Side-chain swaps in a minibinder against a HigA family antidote protein

The target was a HigA family addiction module antidote protein from Burkholderiales, or possibly one domain of it. Its site comprised the N-terminal tail, the helix that follows, and a second helical stretch later in the chain.

Target sequence: MITMHPGEYLQVSYMEPHGLTQKDLAASLGVSTAAVSRLLAGKSDLSPEMAVRLQLVFGRSAESWMSMQTSHSLALAKAALDPASVRPIFLGEKDAA

Starting minibinder, 71 residues: EDEEEEVREIIRAFLRELAKIKIEAKKKGGDGKDEVREEFKKAFNEFYQLPKHFGQAQDLLMQLLNQFIDD

Predicted complex (target, then binder):
Amino acid sequence: MITMHPGEYLQVSYMEPHGLTQKDLAASLGVSTAAVSRLLAGKSDLSPEMAVRLQLVFGRSAESWMSMQTSHSLALAKAALDPASVRPIFLGEKDAA
Amino acid sequence: EDEEEEVREIIRAFLRELAKIKIEAKKKGGDGKDEVREEFKKAFNEFYQLPKHFGQAQDLLMQLLNQFIDD
Repeated sequence: MITMHPGEYLQVSYMEPHGLTQKDLAASLGVSTAAVSRLLAGKSDLSPEMAVRLQLVFGRSAESWMSMQTSHSLALAKAALDPASVRPIFLGEKDAA
Repeated sequence: EDEEEEVREIIRAFLRELAKIKIEAKKKGGDGKDEVREEFKKAFNEFYQLPKHFGQAQDLLMQLLNQFIDD
């Protein structure tokens, strides 16, 4: 599954068009430049706290940021999981078994 | 994997064009929706040439378009 890490979305859709530096973003978010660097590189997950900070800085809802992170994380988990390692339990549905 | 990276580049280009449209529309007092629709069609047509990832690319493109419109 192809997804986009929210850090890449932030880089392409907010940082580049407005000429924002990582230092500018870190100062606005109230976090270290190292934390911003990891987020933009896709090397850290976007936390709920960061999502709220981004809402306050840019106006886009924290829920939107979390949805993007969730889609990315699920795509990675689905790609990594061997489906044969788990067994379904059918609760109230008989025709798939 | 080379096809997956091509899809990612198309997505990045799409997002860059959307950002330009939003900035220019703000200057002109418009909303840029016709231009967004044309950029979406362009990106979609490029994905048609990459059938291995077409469905995944379409889903991501729609997600990003909806997020752009809903802000």

In the starting design, binder helix 1 ran from target I2 to target H18, mixing nonpolar packing with salt bridges. Binder helix 3 touched the same tail and reached target Y9, R60, M68 and S71. All structures and binding effects described here were computed rather than measured. Each mutant was made from the current lead, and its swaps were carried forward only if predicted binding improved. Residues belong to the binder unless marked as the target's.

Binding-wise, the V7→D, Q56→H and L60→V mutant was predicted to be impaired. The original residues had all rested against target I2, and Q56 had also hydrogen-bonded to its backbone. The mutant could not be placed reliably, so a disturbed hold on the tail was only an inference.

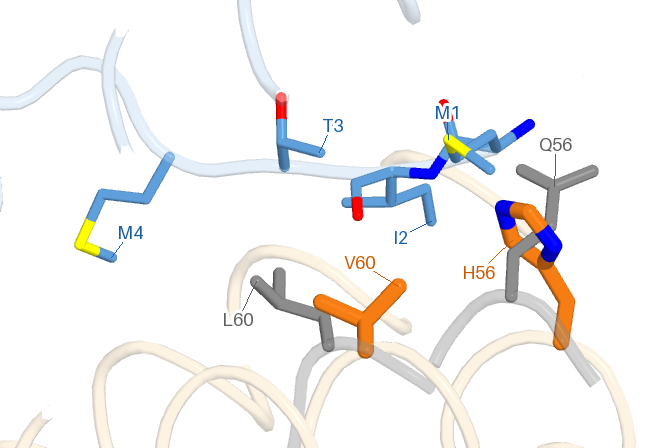
Q56→H and L60→V beside target M1, I2, T3 and M4, with old side chains gray, new ones orange and target residues blue. These views use one predicted model apiece and draw its polar contacts as dashes; the text counts only contacts that most of the models share.

In terms of predicted binding, R12→M, L60→M and D71→K were a step backward from the current lead. R12 had formed a salt bridge with target E8, as had D71 with target R60. No dependable complex emerged, but methionine cannot pair with a charge, and lysine would be expected to repel the target arginine.

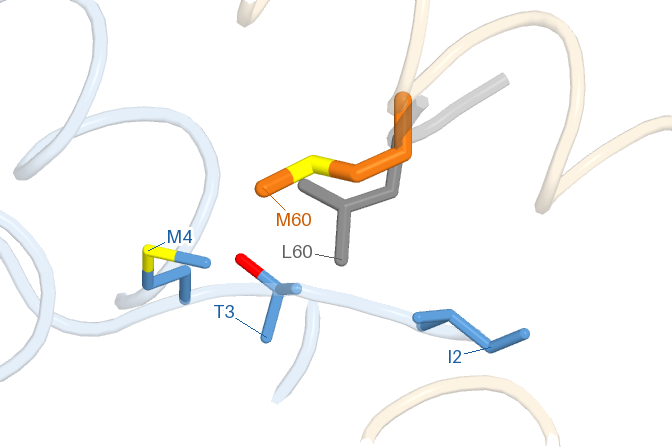
L60→M beside target I2, T3 and M4.

For binding to the target, I11→A, R12→K and L15→H were predicted to be very harmful. I11 had lain against target M4, and L15 against target M4, Y9 and V12. The new arrangement was uncertain. Lysine kept the charge at position 12, whereas the small alanine and polar histidine plausibly covered this hydrophobic patch poorly.

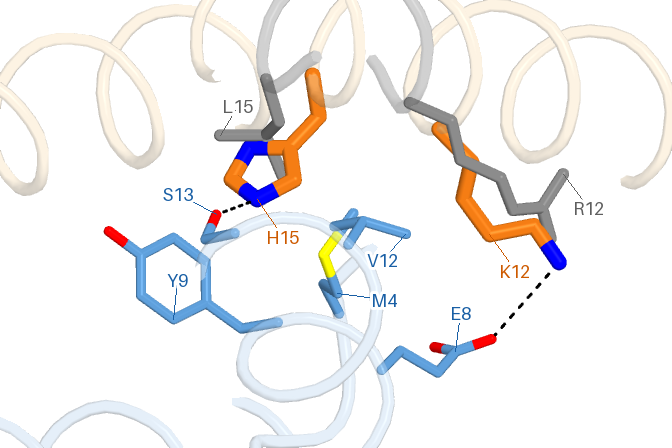
L15→H and R12→K near target M4, E8, Y9 and V12.

The E4→D, Q63→H and F68→M mutant was impaired in modelled binding. E4 had leaned on target I2, Q63 had hydrogen-bonded to target S71, and F68 had only grazed target R60. Without a trustworthy structure, the contacts could not explain the decline.

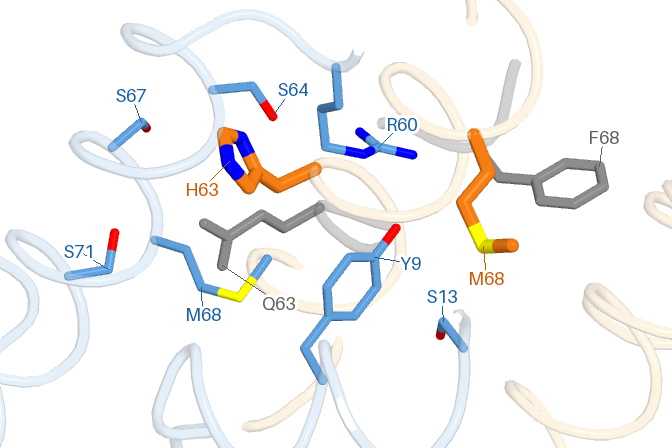
Q63→H and F68→M near target R60, S67, M68 and S71.

In terms of computed binding, R8→S with F68→A was neither a clear gain nor a clear loss, and the starting design remained the current lead. S8 gave up the arginine's hydrogen bond to the backbone of target T3, A68 still grazed target R60, and L60 picked up target M4. Neither large side chain appeared essential.

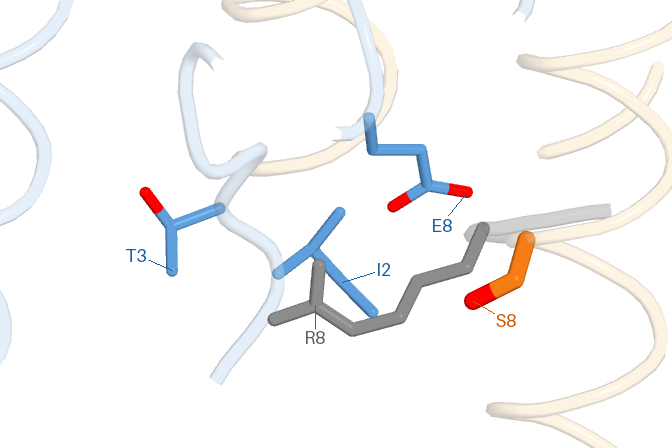
R8→S beside target I2, T3 and E8.

For predicted binding, E4→L with L64→K was harmful. E4 had contacted target I2, and L64 had sat against target Y9. Burying a lysine charge beside that aromatic ring could be costly, although the mutant gave no reliable geometry to confirm this.

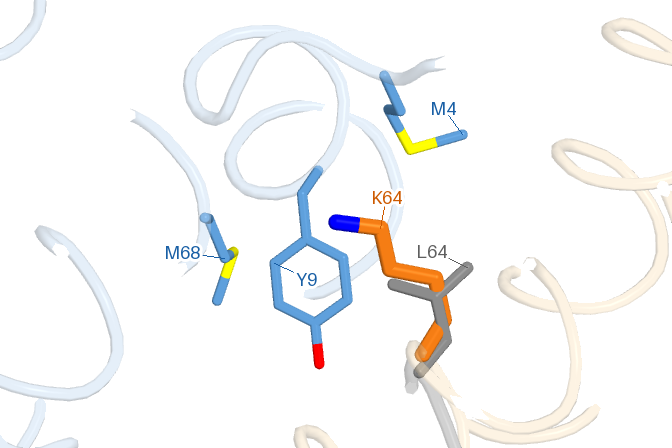
L64→K near target M4, Y9 and M68.

Binding-wise, the R12→N, L15→F and H53→V mutant was predicted to be severely impaired, and its placement was unresolved. Asparagine could not replace the salt bridge from R12 to target E8, and a rigid phenylalanine may have fitted badly among target M4, Y9 and V12. The swap at H53, formerly against target I2, could not be judged separately.

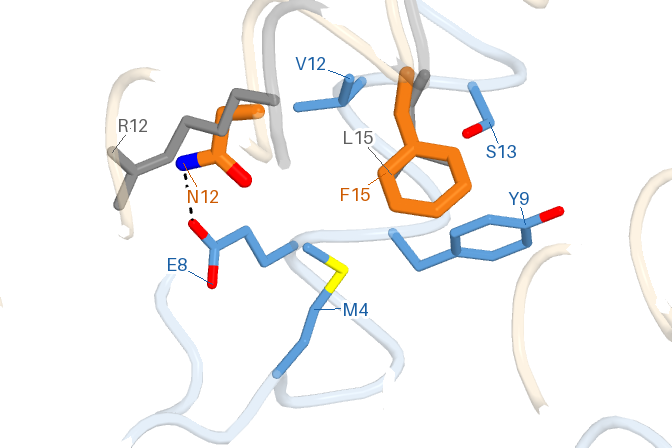
L15→F and R12→N near target M4, E8, Y9 and V12.

In terms of predicted binding, A19→V, Q56→S and Q67→L were a large improvement, and this mutant became the current lead. V19 kept the alanine's contact with target P17 and also reached target S13. S56, though shorter than glutamine, preserved both the packing against target M1 and I2 and the hydrogen bond to the latter's backbone. L67 retained the backbone hydrogen bond to target R60 and the contact with target M68, while adding packing against target Y9 and R60. Elsewhere, L60 moved from target I2 to M4, and I23 eased away from target P17 and H18. Fuller nonpolar coverage by valine and leucine was a reasonable explanation, but no swap was isolated.

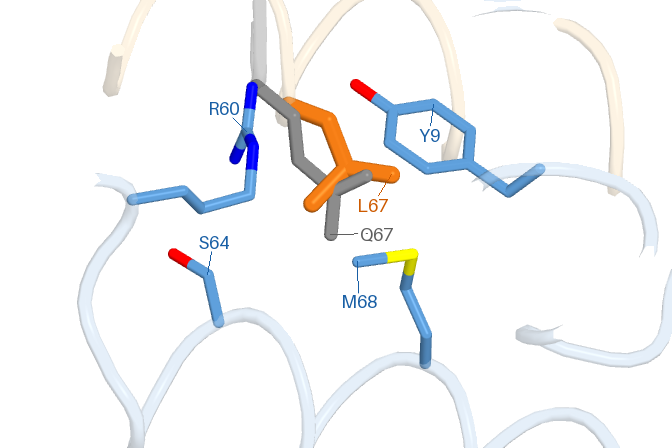
Q67→L among target Y9, R60, S64 and M68.

For binding to the target, R8→S, Q63→E and F68→A were predicted to be beneficial, and all were carried forward. Q63 had by now only skimmed target S67, M68 and S71, whereas E63 hydrogen-bonded to target S71. S8 lost the bond to target T3 and most contact with target I2, A68 brushed target R60, and E4 gained a hydrogen bond to the backbone of target M1. Since R8→S with F68→A had been about neutral, albeit in the starting design, the likeliest contributor was E63, whose carboxylate is a good acceptor for a serine hydroxyl.

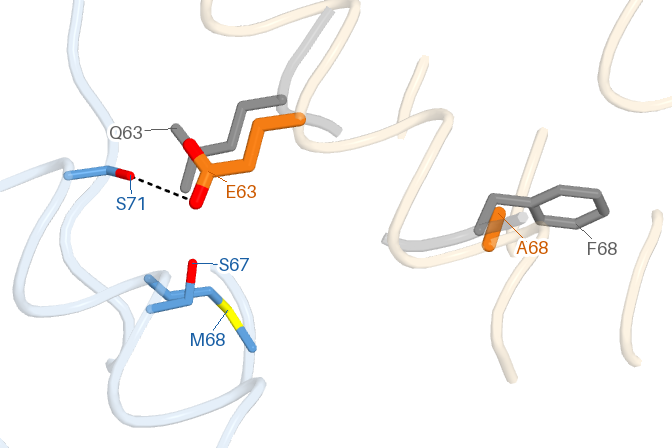
Q63→E and F68→A with target S67, M68 and S71.

The L60→Y and E63→K mutant was greatly impaired in computed binding. Y60 added target I2 to the leucine's contacts with target T3 and M4, and K63 still hydrogen-bonded to target S71. However, S56 lost its bond to the backbone of target I2, and E4 and H53 stopped packing there. The bulky tyrosine may have crowded the tail, though the charge reversal could also have mattered.

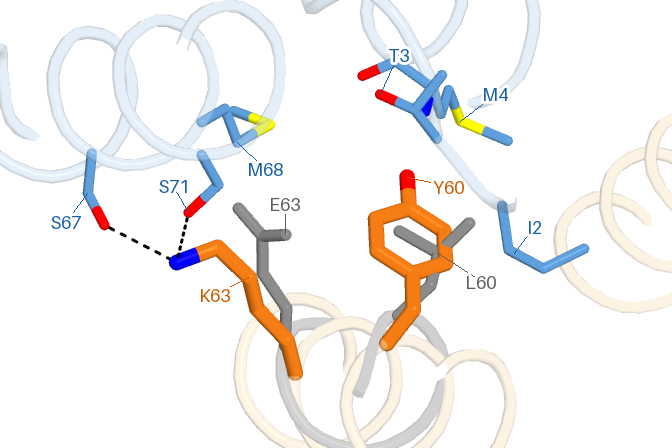
L60→Y and E63→K near target I2, T3, M4 and S71.

In terms of modelled binding, V7→L with S56→T was a long step backward. L7 met target I2 as valine had, and T56 lay against target M1 and I2, but the serine's hydrogen bond to the target backbone disappeared, as did the H53 contact. Threonine also has a hydroxyl, so its extra methyl group or the larger leucine may have spoiled the bond's geometry.

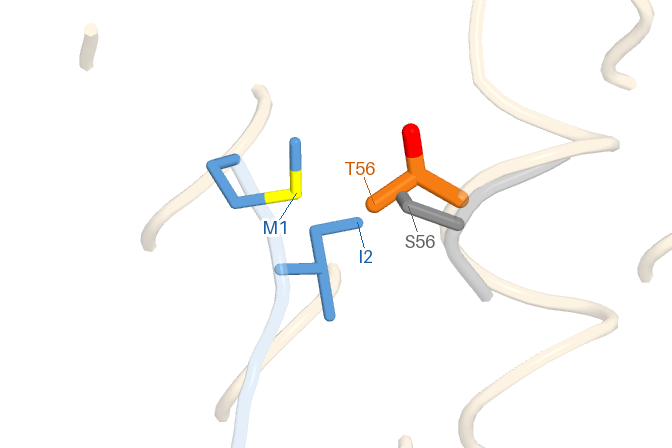
S56→T beside target M1 and I2.

For predicted binding, S56→A, A57→G and E63→R were very harmful. A56 still touched target I2 but had no hydroxyl to bond with its backbone. G57, like the alanine before it, hardly met that residue and may have loosened helix 3. R63 kept the hydrogen bond to target S71, suggesting, as lysine had, that this bond alone was insufficient. New packing by E4 on target M1 and L64 on target M4 did not compensate.

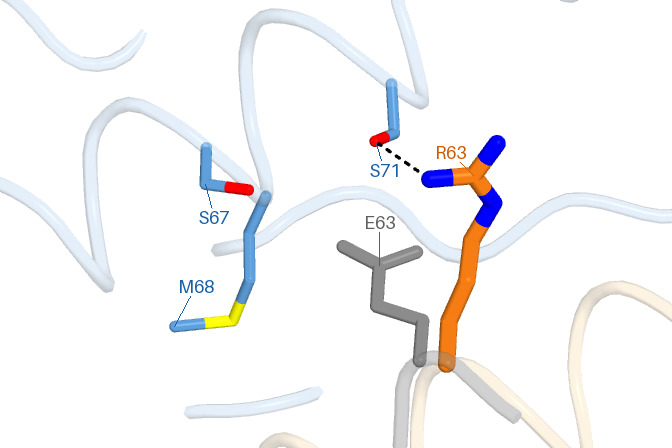
E63→R beside target S67, M68 and S71.

Binding-wise, the I23→L and E63→F mutant was predicted to be badly impaired. Position 23 stayed at the fringe of target P17 and H18. F63, unable to hydrogen-bond to target S71, settled against target I2 and T3, and the binder shifted. New contacts formed, including R12 with target V12, but E4 and V7 lost their hold on the tail. The aromatic ring may have drawn the binder into a poorer position.

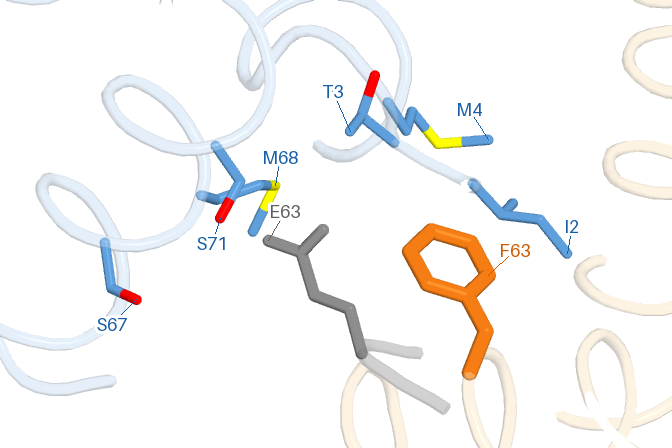
E63→F with target I2, T3, M68 and S71.

In terms of computed binding, I11→T, L60→Q and L64→R fell far behind the current lead. I11 had made only glancing contact, but L60 had covered target T3 and M4, and L64 target Y9. No convincing complex was obtained. Each swap made a hydrophobic side chain polar or charged, which probably eroded the nonpolar centre of the interface.

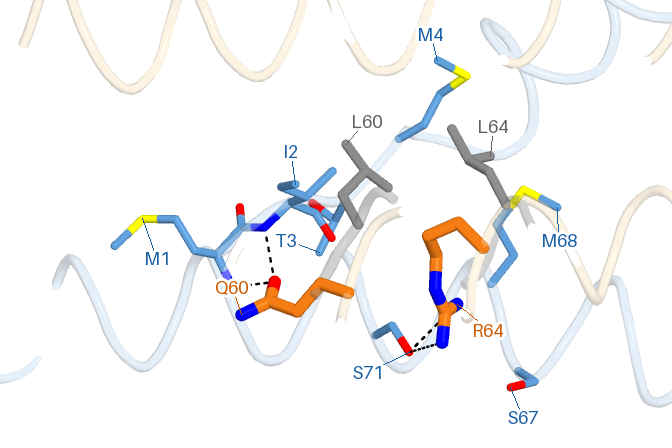
L60→Q and L64→R near target T3, M4 and M68.

For binding to the target, L15→T, R16→K and V19→A were predicted to be harmful. T15 kept target Y9 and V12 but no longer reached target M4, while A19 kept target S13 but lost target P17. K16 preserved the salt bridge with target E16 and added packing against target V12. Among other shifts, S56 stopped packing against target I2. Thinner coverage by the smaller side chains at 15 and 19 seemed the most likely cause.

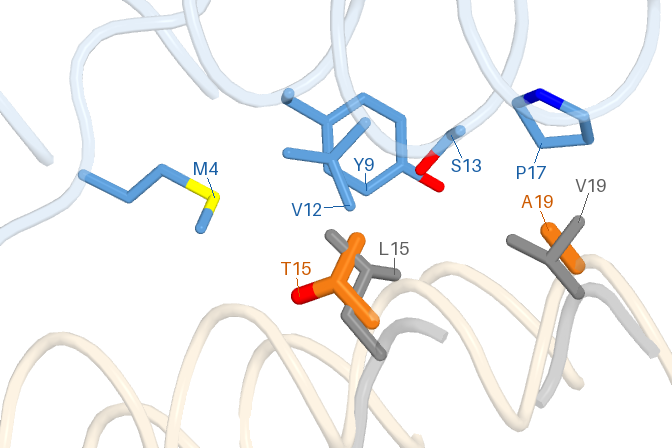
L15→T and V19→A near target M4, Y9, V12, S13 and P17.

The R16→Q, S56→K and L64→Y mutant was heavily impaired in predicted binding and had no well-defined position on the target. Glutamine removed the charge that had paired with target E16. Lysine was much longer than the serine bonded to target I2, and tyrosine bulkier than the leucine against target Y9. Any of these could have contributed.

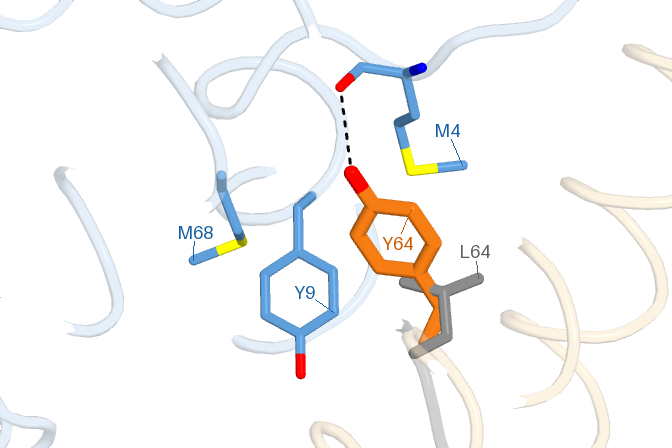
L64→Y near target M4, Y9 and M68.

In terms of modelled binding, L15→I, R16→M and E63→I were a major step backward. The new contacts could not be established, but nonpolar side chains could sustain neither the salt bridge to target E16 nor the hydrogen bond to target S71. Isoleucine, branching closer to the backbone than leucine, may also have fitted target M4, Y9 and V12 less well.

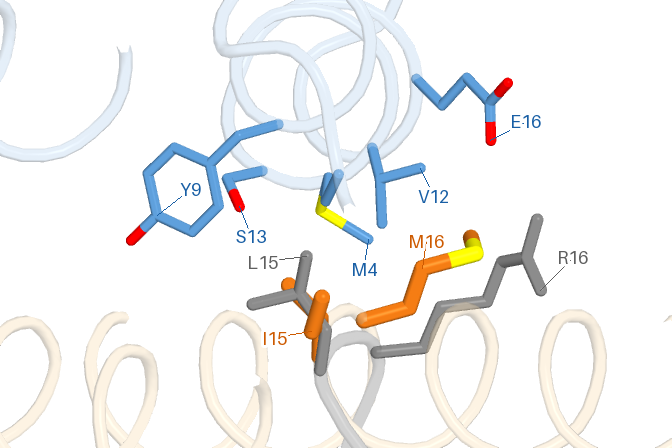
L15→I and R16→M near target M4, Y9, V12 and E16.

For predicted binding, V7→E with D70→N was beneficial, and this mutant became the current lead. E7 only brushed target I2, where valine had packed, and position 70 had no lasting target contact before or after. S56 regained packing against target M1, while E4 and H53 lost theirs against target I2, and L67 against target Y9. These contacts did not explain the gain, and neither swap could be credited alone.

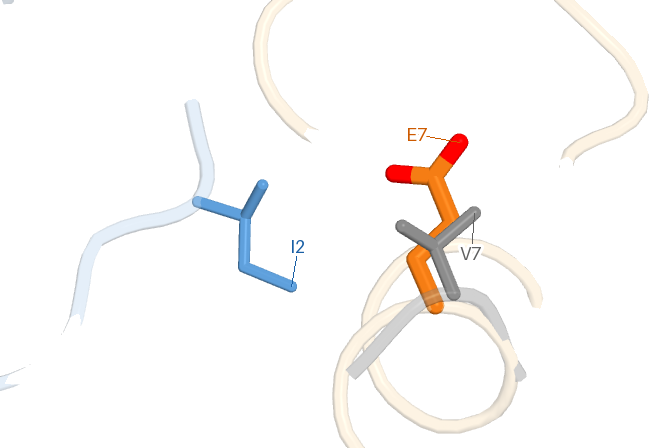
V7→E beside target I2.

That mutant was the best design overall, with a confidently modelled interface and far better predicted binding than the start. It carried V7→E, R8→S, A19→V, Q56→S, Q63→E, Q67→L, F68→A and D70→N.

Final sequence: EDEEEEESEIIRAFLRELVKIKIEAKKKGGDGKDEVREEFKKAFNEFYQLPKHFGSAQDLLMELLNLAIND

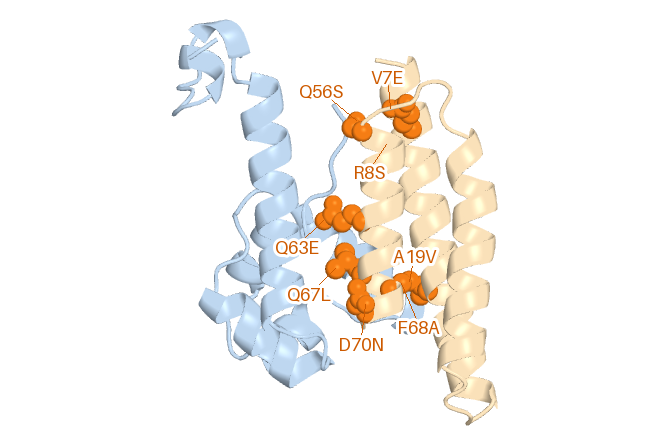
The whole final complex, with the target pale blue, the binder pale orange and side chains that differ from the start as orange spheres.

The predictions favored a centre of medium-sized aliphatic side chains: L15 against target M4, Y9 and V12, V19 against target S13 and P17, L60 against target T3 and M4, L64 against target Y9, and L67 against target M68. Around it they favored complementary charges, with R12 and R16 facing target E8 and E16, and D71 facing target R60. They also favored hydrogen bonds from a small serine at 56 to the backbone of target I2, and from glutamates at 4 and 63 to the backbone of target M1 and to target S71, respectively. Positions 8 and 68 did not need large side chains, and position 7 did not need a hydrophobic one.

Because swaps always came in groups, the warnings for single positions remain inferences. Predicted binding fell in mutants that put polar, charged or aromatic residues at 15, 60 or 64, removed the charged partners, broke the hydrogen bond at 56, or made position 63 positive or nonpolar. The models favored a closely fitted aliphatic centre with its polar border intact.